# Antibody Fv variants against a barstar family protein

The target is a barstar family protein from the Terrabacteria group, possibly a single domain of it.

Target sequence: MEIKIRYSDVQDRKSFMIWVKKGFGWDVNNLDALADCLSEGEMEYYFYLEQADLAKMSIGSFSYCFLKMLVFLVSEEQRFHLELI

Starting Fv, with each chain numbered sequentially: VH: DVQLQESGPSLVKPSQTLSLTCSVTGDSISRGSWSWIRKFPGNRLEYMGYVHYRRPNFYNPSLKSRISITRDTSKNQYYLDLNSVTTEDTATYYCANLKRGYWGQGTLVTVSA VL: DIVLTQSPATLSVTPGNSVSLSCRASQSVLPLIHWYQQKSHESPRLLIKYVEYRASGIPSRFSGSGSGTDFTLSINSVETEDFGMYFCQQGYTLNLTFGGGTKLEIK

A model of the two together, with the target as the first chain:
């Protein structure tokens, strides 16, 4: 499954919840819940992130916490991929 | 077990093209990003660029006019061509898959008249 | 280009002691900083990915930490096989850059 992440999708909790529902069909309200849902099953995920969006993800923001969740998944399992474009 | 192995000439004359092959076993190059990195005398590492299965290649801007990275998925090999070399291109050349932490053993290429 | 400045250039240590190696970036690269070890006549080996996650097979005496521009590789109770070069590398831009390295040598 291939997913392009925009800063606007994950800039805050509200945007994140809308984005998850739209893209995955899941009713999750926090990053740990998304990580749990992604970790279920054996689906291979490719997350794409442009440098312009990455640059907006400042330390201490919700978007940075989202990025930390992604790098954790990528670090733990080979089926998760993060690619800068 | 994944192995990357560089092959090619160890000596190249100035103004010629340096051509190297990376042979990959234990994994397929049909996916992912496959890179070339070089290490100059004095331990300075320089990222040269990659070939990618879906995205345009990336080349270090300092090399962009001289570099080409290509692949042959049927042979599970990818290649470096560096044109118009000078003695400043003398280095140990590595192929690598950086995401997975795979590196070849390196091959020293000397550019000398 | 993002410049990674490693210090010290050389670090002498008696086996059994602990050390910290510094990498400072010219801008924030979080969380896309990685650490490599390179022993004489060997290729680089990935130690730490994404600031703090040990690569597969890396002993627990290696750990990474950092914030915005300042990153640290820590080695608790240095062993004789740990001597060699250590490089940090940023993946924040497509033009990846490496630090100049720290040589860890026996005191």
């Amino acid at each position: 499954m291939e997913i392009k992440i925009r800063y606007s999708d994950v800039q805050d909790r509200k945007s994140f919840m809308i984005w998850v529902k739209k893209g995955f069909g899941w009713d999750v309200n926090n990053l740990d819940a998304l990580a749990d849902c992604l970790s279920e099953g054996e689906m291979e995920y490719y997350f794409y992130l442009e440098q312009a969006d990455l640059a907006k993800m400042s330390i201490g923001s919700f978007s940075y916490c989202f990025l930390k969740m992604l790098v954790f998944l990528v670090s733990e399992e080979q089926r998760f991929h993060l690619e800068l474009i | 077990d994944v192995q990357l192995q560089e092959s090619g000439p160890s000596l190249v004359k100035p103004s010629q093209t340096l051509s190297l092959t990376c042979s990959v076993t234990g994994d397929s190059i049909s996916r992912g990003s496959w890179s070339w990195i070089r290490k100059f005398p004095g331990n300075r590492l320089e990222y040269m660029g990659y070939v990618h299965y879906r995205r345009p290649n990336f080349y270090n801007p300092s090399l962009k006019s001289r570099i080409s990275i290509t692949r042959d998925t049927s042979k599970n090999q990818y290649y470096l061509d560096l044109n118009s070399v000078t003695t400043e291109d003398t280095a140990t050349y590595y192929c690598a898959n950086l995401k997975r932490g795979y590196w070849g053993q390196g091959t020293l290429v000397t550019v000398s008249a | 280009d993002i410049v990674l400045t490693q210090s010290p250039a050389t670090l002498s240590v008696t086996p059994g002691n602990s050390v910290s190696l510094s990498c400072r970036a010219s801008q924030s690269v979080l969380p896309l900083i990685h650490w490599y070890q390179q022993k004489s006549h060997e290729s680089p080996r990935l130690l730490i990915k994404y600031v703090e996650y040990r690569a597969s097979g890396i002993p627990s005496r290696f750990s990474g930490s950092g914030s915005g521009t300042d990153f640290t590789l820590s080695i608790n109770s240095v062993e004789t096989e740990d001597f060699g070069m250590y490089f940090c590398q940023q993946g924040y831009t497509l033009n990846l850059t490496f630090g100049g390295g720290t040589k860890l040598e026996i005191k």

All structures and effects described here are computed predictions, and no binding was measured.

## Step 1: Heavy-chain Tyr53→Glu + light-chain Leu94→Pro

Together, these swaps are predicted to impair binding severely. In the starting design, heavy-chain Tyr53 of CDR-H2 grazes the target's Glu2, Tyr48 and Glu83, while light-chain Leu94 of CDR-L3 rests against target Leu84. The variant cannot be placed reliably, so its contacts are unknown. A carboxylate beside Glu2 and Glu83 could be repelled, and proline could distort CDR-L3, but the two effects cannot be separated.

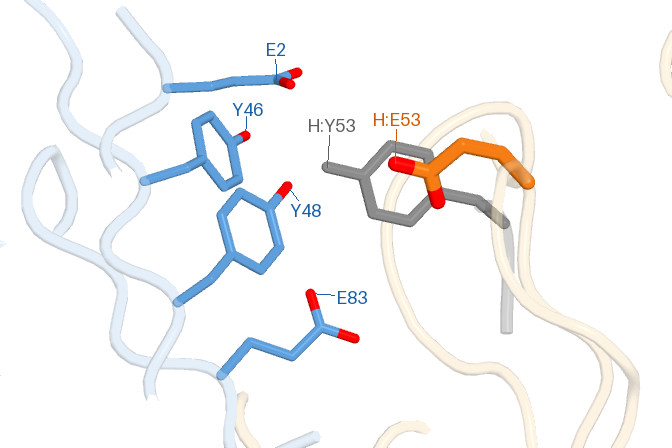
Heavy-chain Tyr53→Glu near target Glu2, Tyr46, Tyr48 and Glu83, with the old side chain in gray, the new one in orange and the target in blue. The close-ups each come from a single predicted structure, whose polar contacts are dashed; the text follows the consensus of the predictions, so the two can differ.

## Step 2: Heavy-chain Tyr53→Leu + light-chain Tyr92→Lys

Predicted binding is essentially unchanged. Heavy-chain Leu53 gives up the tyrosine's marginal contacts. In CDR-L3, Lys92 still lies against target Leu54, as its long aliphatic stem allows, but loses the backbone hydrogen bond that Tyr92 makes to target Gln51. Light-chain Leu94 now supplies such a bond and also reaches target Ile85, while heavy-chain Ser33 gains a hydrogen bond to target Glu83. Gains and losses may cancel, and the starting design is retained.

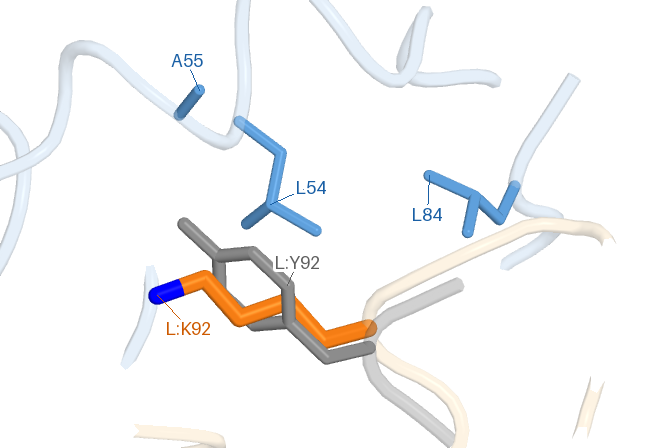
Light-chain Tyr92→Lys with target Leu54, Ala55 and Leu84.

## Step 3: Light-chain Leu30→Tyr + light-chain Pro31→Gln

Predicted binding is sharply reduced. The original CDR-L1 residues meet a hydrophobic helical surface on the target: Leu30 touches Tyr64, and Pro31 sits against Tyr64, Leu67 and Val71. No dependable bound arrangement emerges for the variant. Tyrosine adds bulk, and glutamine replaces a rigid nonpolar ring with a flexible polar chain, so either could spoil the fit.

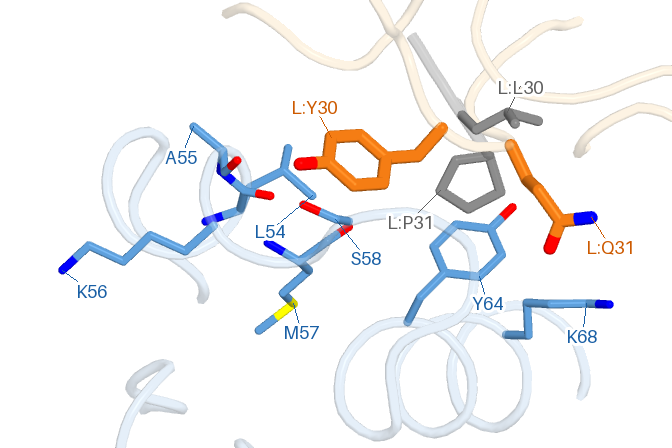
Light-chain Leu30→Tyr + Pro31→Gln, overlaid on the earlier design's pose, near target Leu54, Met57, Tyr64 and Lys68.

## Step 4: Heavy-chain Arg55→Leu

This swap is predicted to improve binding greatly. Arg55 in CDR-H2 leans on target Ile85, whereas leucine contacts both Ile85 and Tyr48. Its heavy-chain neighbors also engage the target, Tyr53 settling against Tyr46 and Arg54 against Glu2. The aromatic and aliphatic strand residues here probably suit a compact hydrophobic partner better than a long, charged one that is costly to strip of water. The variant becomes the best design so far.

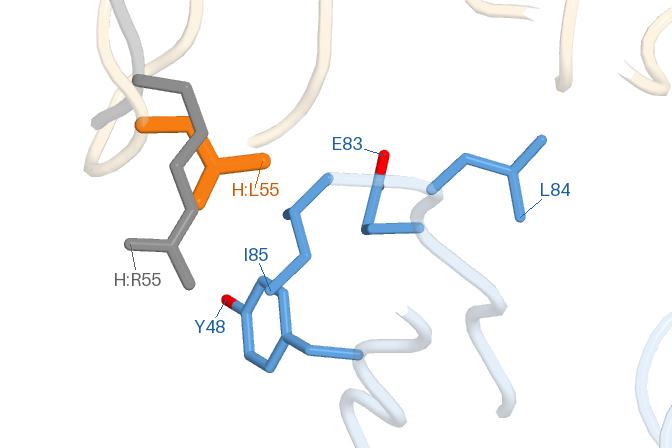
Heavy-chain Arg55→Leu with target Tyr48, Glu83, Leu84 and Ile85.

## Step 5: Light-chain Leu94→Phe

Against the new Leu55 design, predicted binding is much reduced. Phenylalanine keeps the leucine's contact with target Leu84 and adds Ile85. Heavy-chain His52 and Arg54 gain hydrogen bonds to target Glu83 and Tyr48, respectively, but heavy-chain Leu55 loses its hold on Tyr48. The larger ring may shift the Fv enough to disturb that pairing. Extra contacts need not mean a better fit, and Leu94 stays.

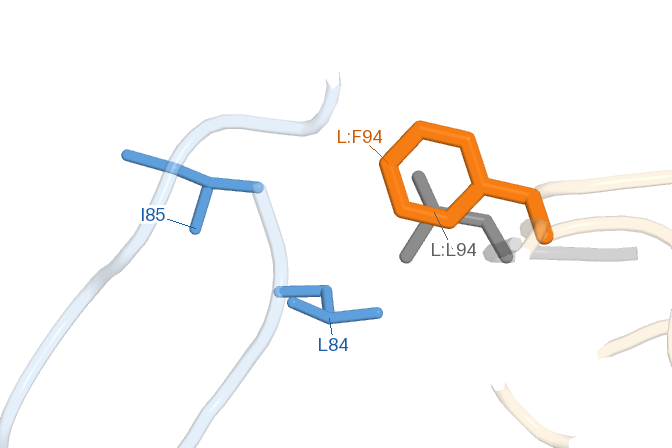
Light-chain Leu94→Phe beside target Leu84 and Ile85.

## Step 6: Light-chain Gly91→Asp

The swap leaves predicted binding about where it was. Glycine and aspartate at this CDR-L3 position both only brush target Leu84, so the added charge probably escapes burial. Elsewhere, light-chain Leu30 picks up target Leu54 and Leu67, while heavy-chain Tyr53 parts from target Tyr46. The aspartate is not adopted.

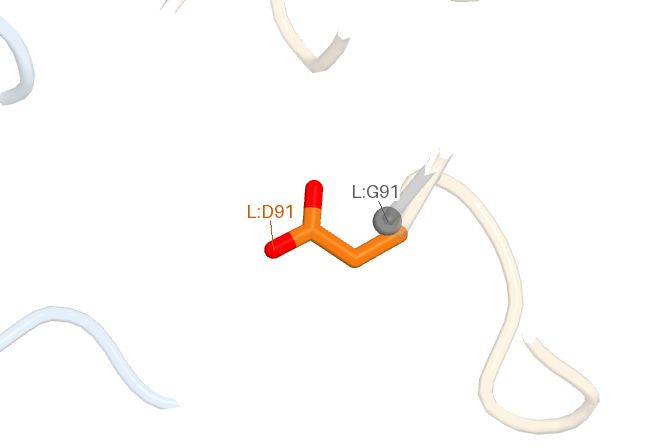
Light-chain Gly91→Asp, with no target residue near enough to be shown.

## Step 7: Heavy-chain Tyr50→Phe + light-chain Lys49→Asp

The pair is predicted to impair binding heavily. Heavy-chain Tyr50 in CDR-H2 has only a glancing contact with target Leu84. Light-chain Lys49, a framework residue, lies against target Ser75 and donates a hydrogen bond to its backbone. The variant's position on the target is uncertain. Aspartate is shorter than lysine and cannot donate that bond, which makes it the likelier cause, although loss of the tyrosine hydroxyl may also matter. Both swaps are dropped.

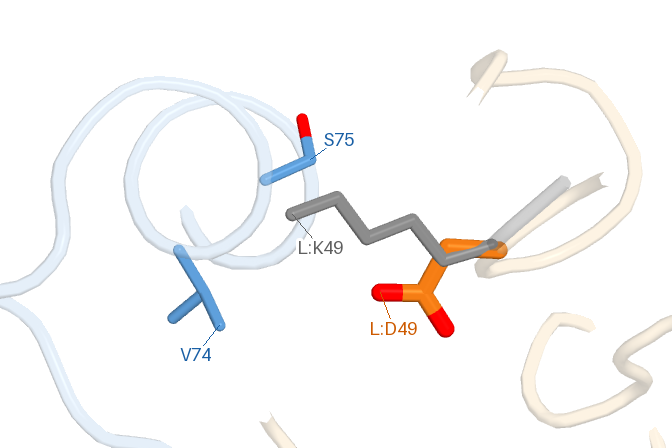
Light-chain Lys49→Asp beside target Val74 and Ser75.

## Step 8: Heavy-chain Ser33→Lys + light-chain Val29→Ile

Predicted binding is improved. Ser33 in CDR-H1 has no lasting contact with the target, but the longer, positively charged lysine forms a salt bridge with target Glu83. In CDR-L1, neither Val29 nor Ile29 engages the target consistently. The adjacent light-chain Leu30 nevertheless gains target Leu54, Met57 and Leu67, while Pro31 lets go of target Val71.

The salt bridge is an appealing explanation, but isoleucine may also help by adjusting its loop, and neither swap is tested alone. Both join Leu55 in the best design so far.

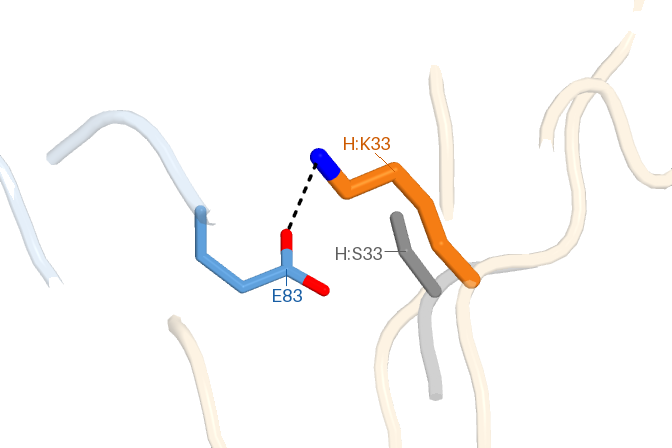
Heavy-chain Ser33→Lys with target Glu83.

## Step 9: Heavy-chain Arg100→Asn

No appreciable change in binding is predicted. In the best design so far, Arg100 of CDR-H3 only skims the target's loop residue Gln78, and asparagine does the same. Neither length nor positive charge seems important at this peripheral site. Arginine remains.

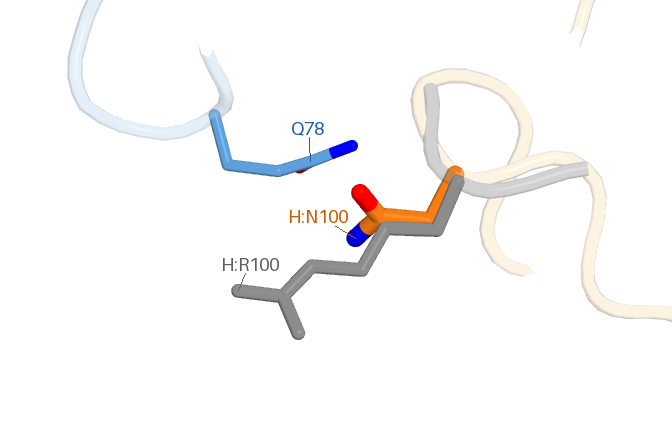
Heavy-chain Arg100→Asn near target Gln78.

## Step 10: Light-chain Ile33→Leu + light-chain Gly91→Ser

Predicted binding holds level. Position 33 in CDR-L1 makes no persistent target contact as either isoleucine or leucine, and Ser91 stays as marginal to target Leu84 as glycine is. These modest changes appear to fall outside the working surface, and neither is kept.

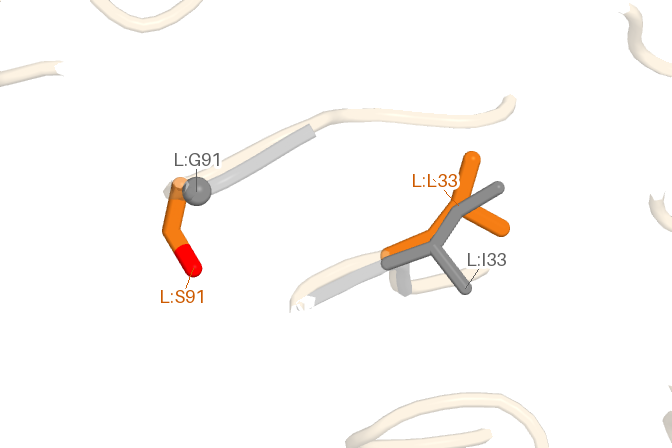
Light-chain Ile33→Leu + Gly91→Ser, with no target residue within drawing range.

## Step 11: Light-chain Gly91→Ser

On its own, this swap also leaves predicted binding unchanged. Serine again just grazes target Leu84, and light-chain Pro31 loses a contact with target Lys68 at no evident cost. Taken with the aspartate result, this suggests that position 91 accepts small polar side chains without profiting from them. Glycine stays.

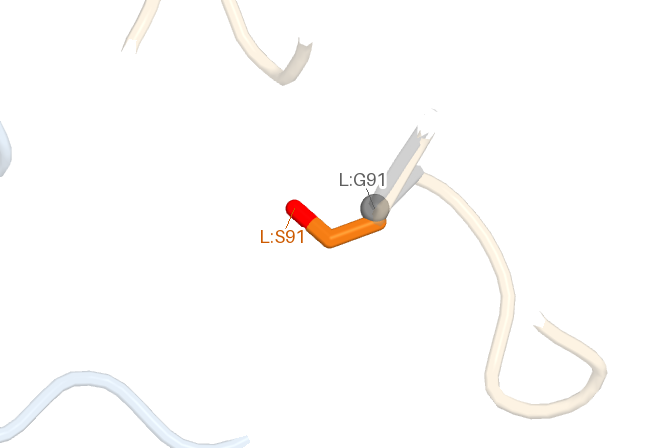
Light-chain Gly91→Ser, with no target residue close enough to appear.

## Step 12: Heavy-chain Arg100→Asn + heavy-chain Gly101→Ala

The combination is predicted to be neutral for binding. Asn100, like arginine, remains at the fringe of target Gln78, and position 101 has no regular target partner before or after. CDR-H3 apparently accommodates the extra methyl group but makes no use of it, so the best design so far stands.

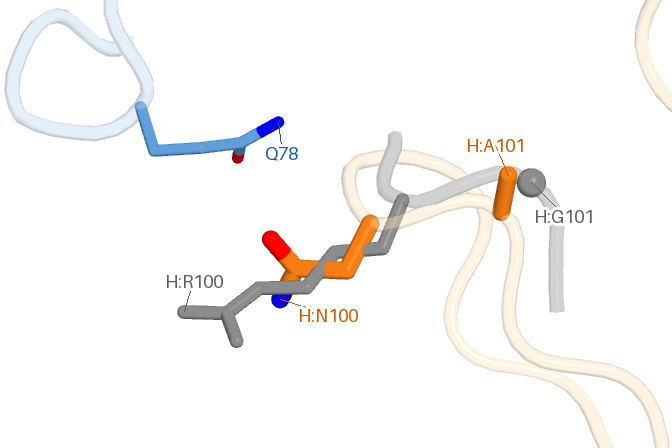
Heavy-chain Arg100→Asn + Gly101→Ala near target Gln78.

## Step 13: Heavy-chain Asn57→Thr + heavy-chain Arg100→Asn

Predicted binding is much the same as before. Neither asparagine nor threonine at CDR-H2 position 57 holds a contact with the target. Asn100 now forms a hydrogen bond to target Gln78, which arginine only skims, and heavy-chain Lys99 gains one to target His81. Such bonds may merely replace bonds to water, which would explain the lack of benefit. The swaps are not carried forward.

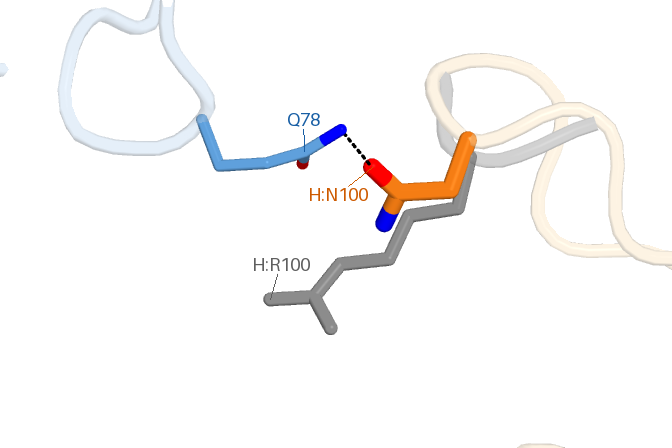
Heavy-chain Arg100→Asn alongside target Gln78.

## Step 14: Light-chain Leu30→Phe + light-chain Tyr92→His

A large reduction in binding is predicted. Leu30 nestles among target Leu54, Met57, Tyr64 and Leu67, whereas phenylalanine keeps only Tyr64 and adds Lys68. His92 retains target Leu54 but loses the tyrosine's contact with Gln51. Light-chain Pro31 also separates from target Tyr64 and Lys68, although light-chain Tyr53 gains target Val71.

The pattern suggests that a flat ring fits poorly where the branched leucine sits, in keeping with the tyrosine variant of step 3. Neither ring is tested alone, however, and His92 may share the blame. Both swaps are discarded.

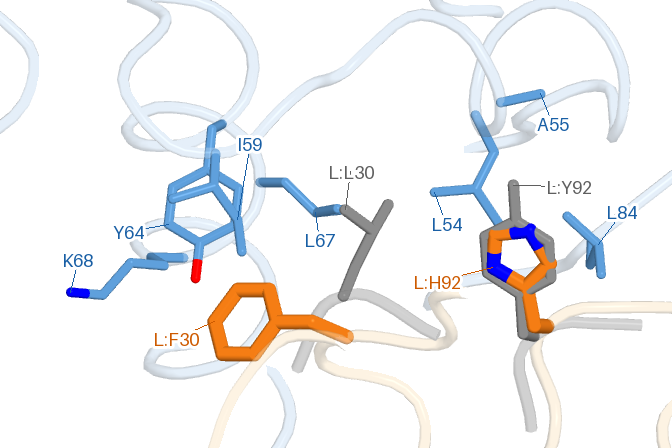
Light-chain Leu30→Phe + Tyr92→His among target Leu54, Tyr64, Leu67, Lys68 and Leu84.

## Step 15: Heavy-chain Phe58→Tyr

Predicted binding is effectively unaltered. This CDR-H2 position forms no sustained contact with either ring, so the added hydroxyl seems to find no partner on the target. Phenylalanine is retained.

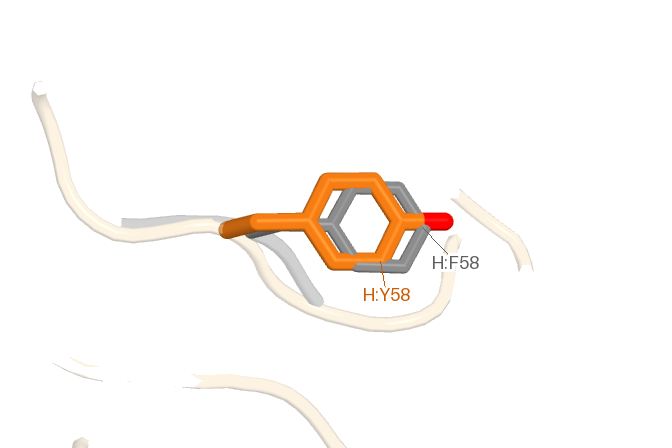
Heavy-chain Phe58→Tyr, with no target residue near enough to draw.

## The final design

The best design overall comes from step 8 and carries heavy-chain Ser33→Lys + heavy-chain Arg55→Leu + light-chain Val29→Ile. Its interface is modelled with confidence, and its predicted binding is far better than that of the starting Fv.

Final sequence: VH: DVQLQESGPSLVKPSQTLSLTCSVTGDSISRGKWSWIRKFPGNRLEYMGYVHYRLPNFYNPSLKSRISITRDTSKNQYYLDLNSVTTEDTATYYCANLKRGYWGQGTLVTVSA VL: DIVLTQSPATLSVTPGNSVSLSCRASQSILPLIHWYQQKSHESPRLLIKYVEYRASGIPSRFSGSGSGTDFTLSINSVETEDFGMYFCQQGYTLNLTFGGGTKLEIK

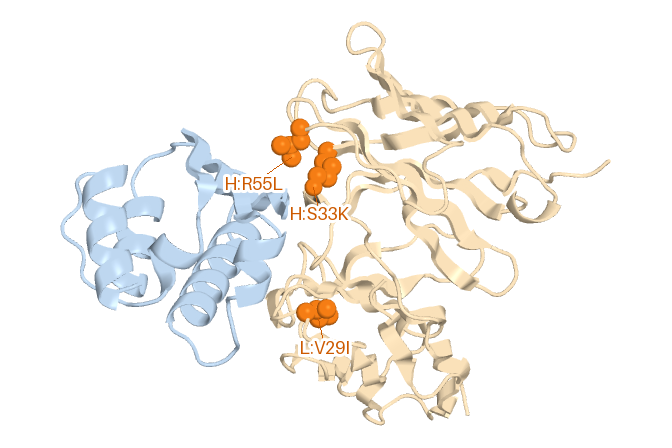
The whole final complex, with the target in pale blue, the binder in pale orange and side chains that differ from the start as orange spheres.

## What this target wants from a binder

On the target's strands, the predictions favor hydrophobic contact bordered by positive charge. Heavy-chain position 55 is best served by leucine against target Tyr48 and Ile85, the clearest gain from a single swap. Around it, heavy-chain Arg31, Lys33 and Arg54 form salt bridges with target Glu44, Glu83 and Glu2, respectively. Heavy-chain Tyr53 meets target Tyr46, and Lys99 engages target His81 and the Phe80 backbone.

On the helical side, the predictions favor compact nonpolar residues in CDR-L1: light-chain Leu30, Pro31 and Leu32, which between them cover target Leu54, Met57, Tyr64 and Leu67. Light-chain Tyr50 and Tyr53 lie over target Val71, Phe72, Val74 and Ser75, and Lys49 donates a hydrogen bond to the Ser75 backbone. In CDR-L3, Tyr92 meets target Gln51 and Leu54, and Leu94 meets Leu84.

The predictions argue most directly against phenylalanine at light-chain 94. Evidence from paired swaps also counsels against aromatic rings at light-chain 30, replacing Pro31, proline at light-chain 94, and acidic residues at heavy-chain 53 or light-chain 49. The swaps tried at heavy-chain 57, 58, 100 and 101 and light-chain 33 and 91 are tolerated but offer no predicted gain.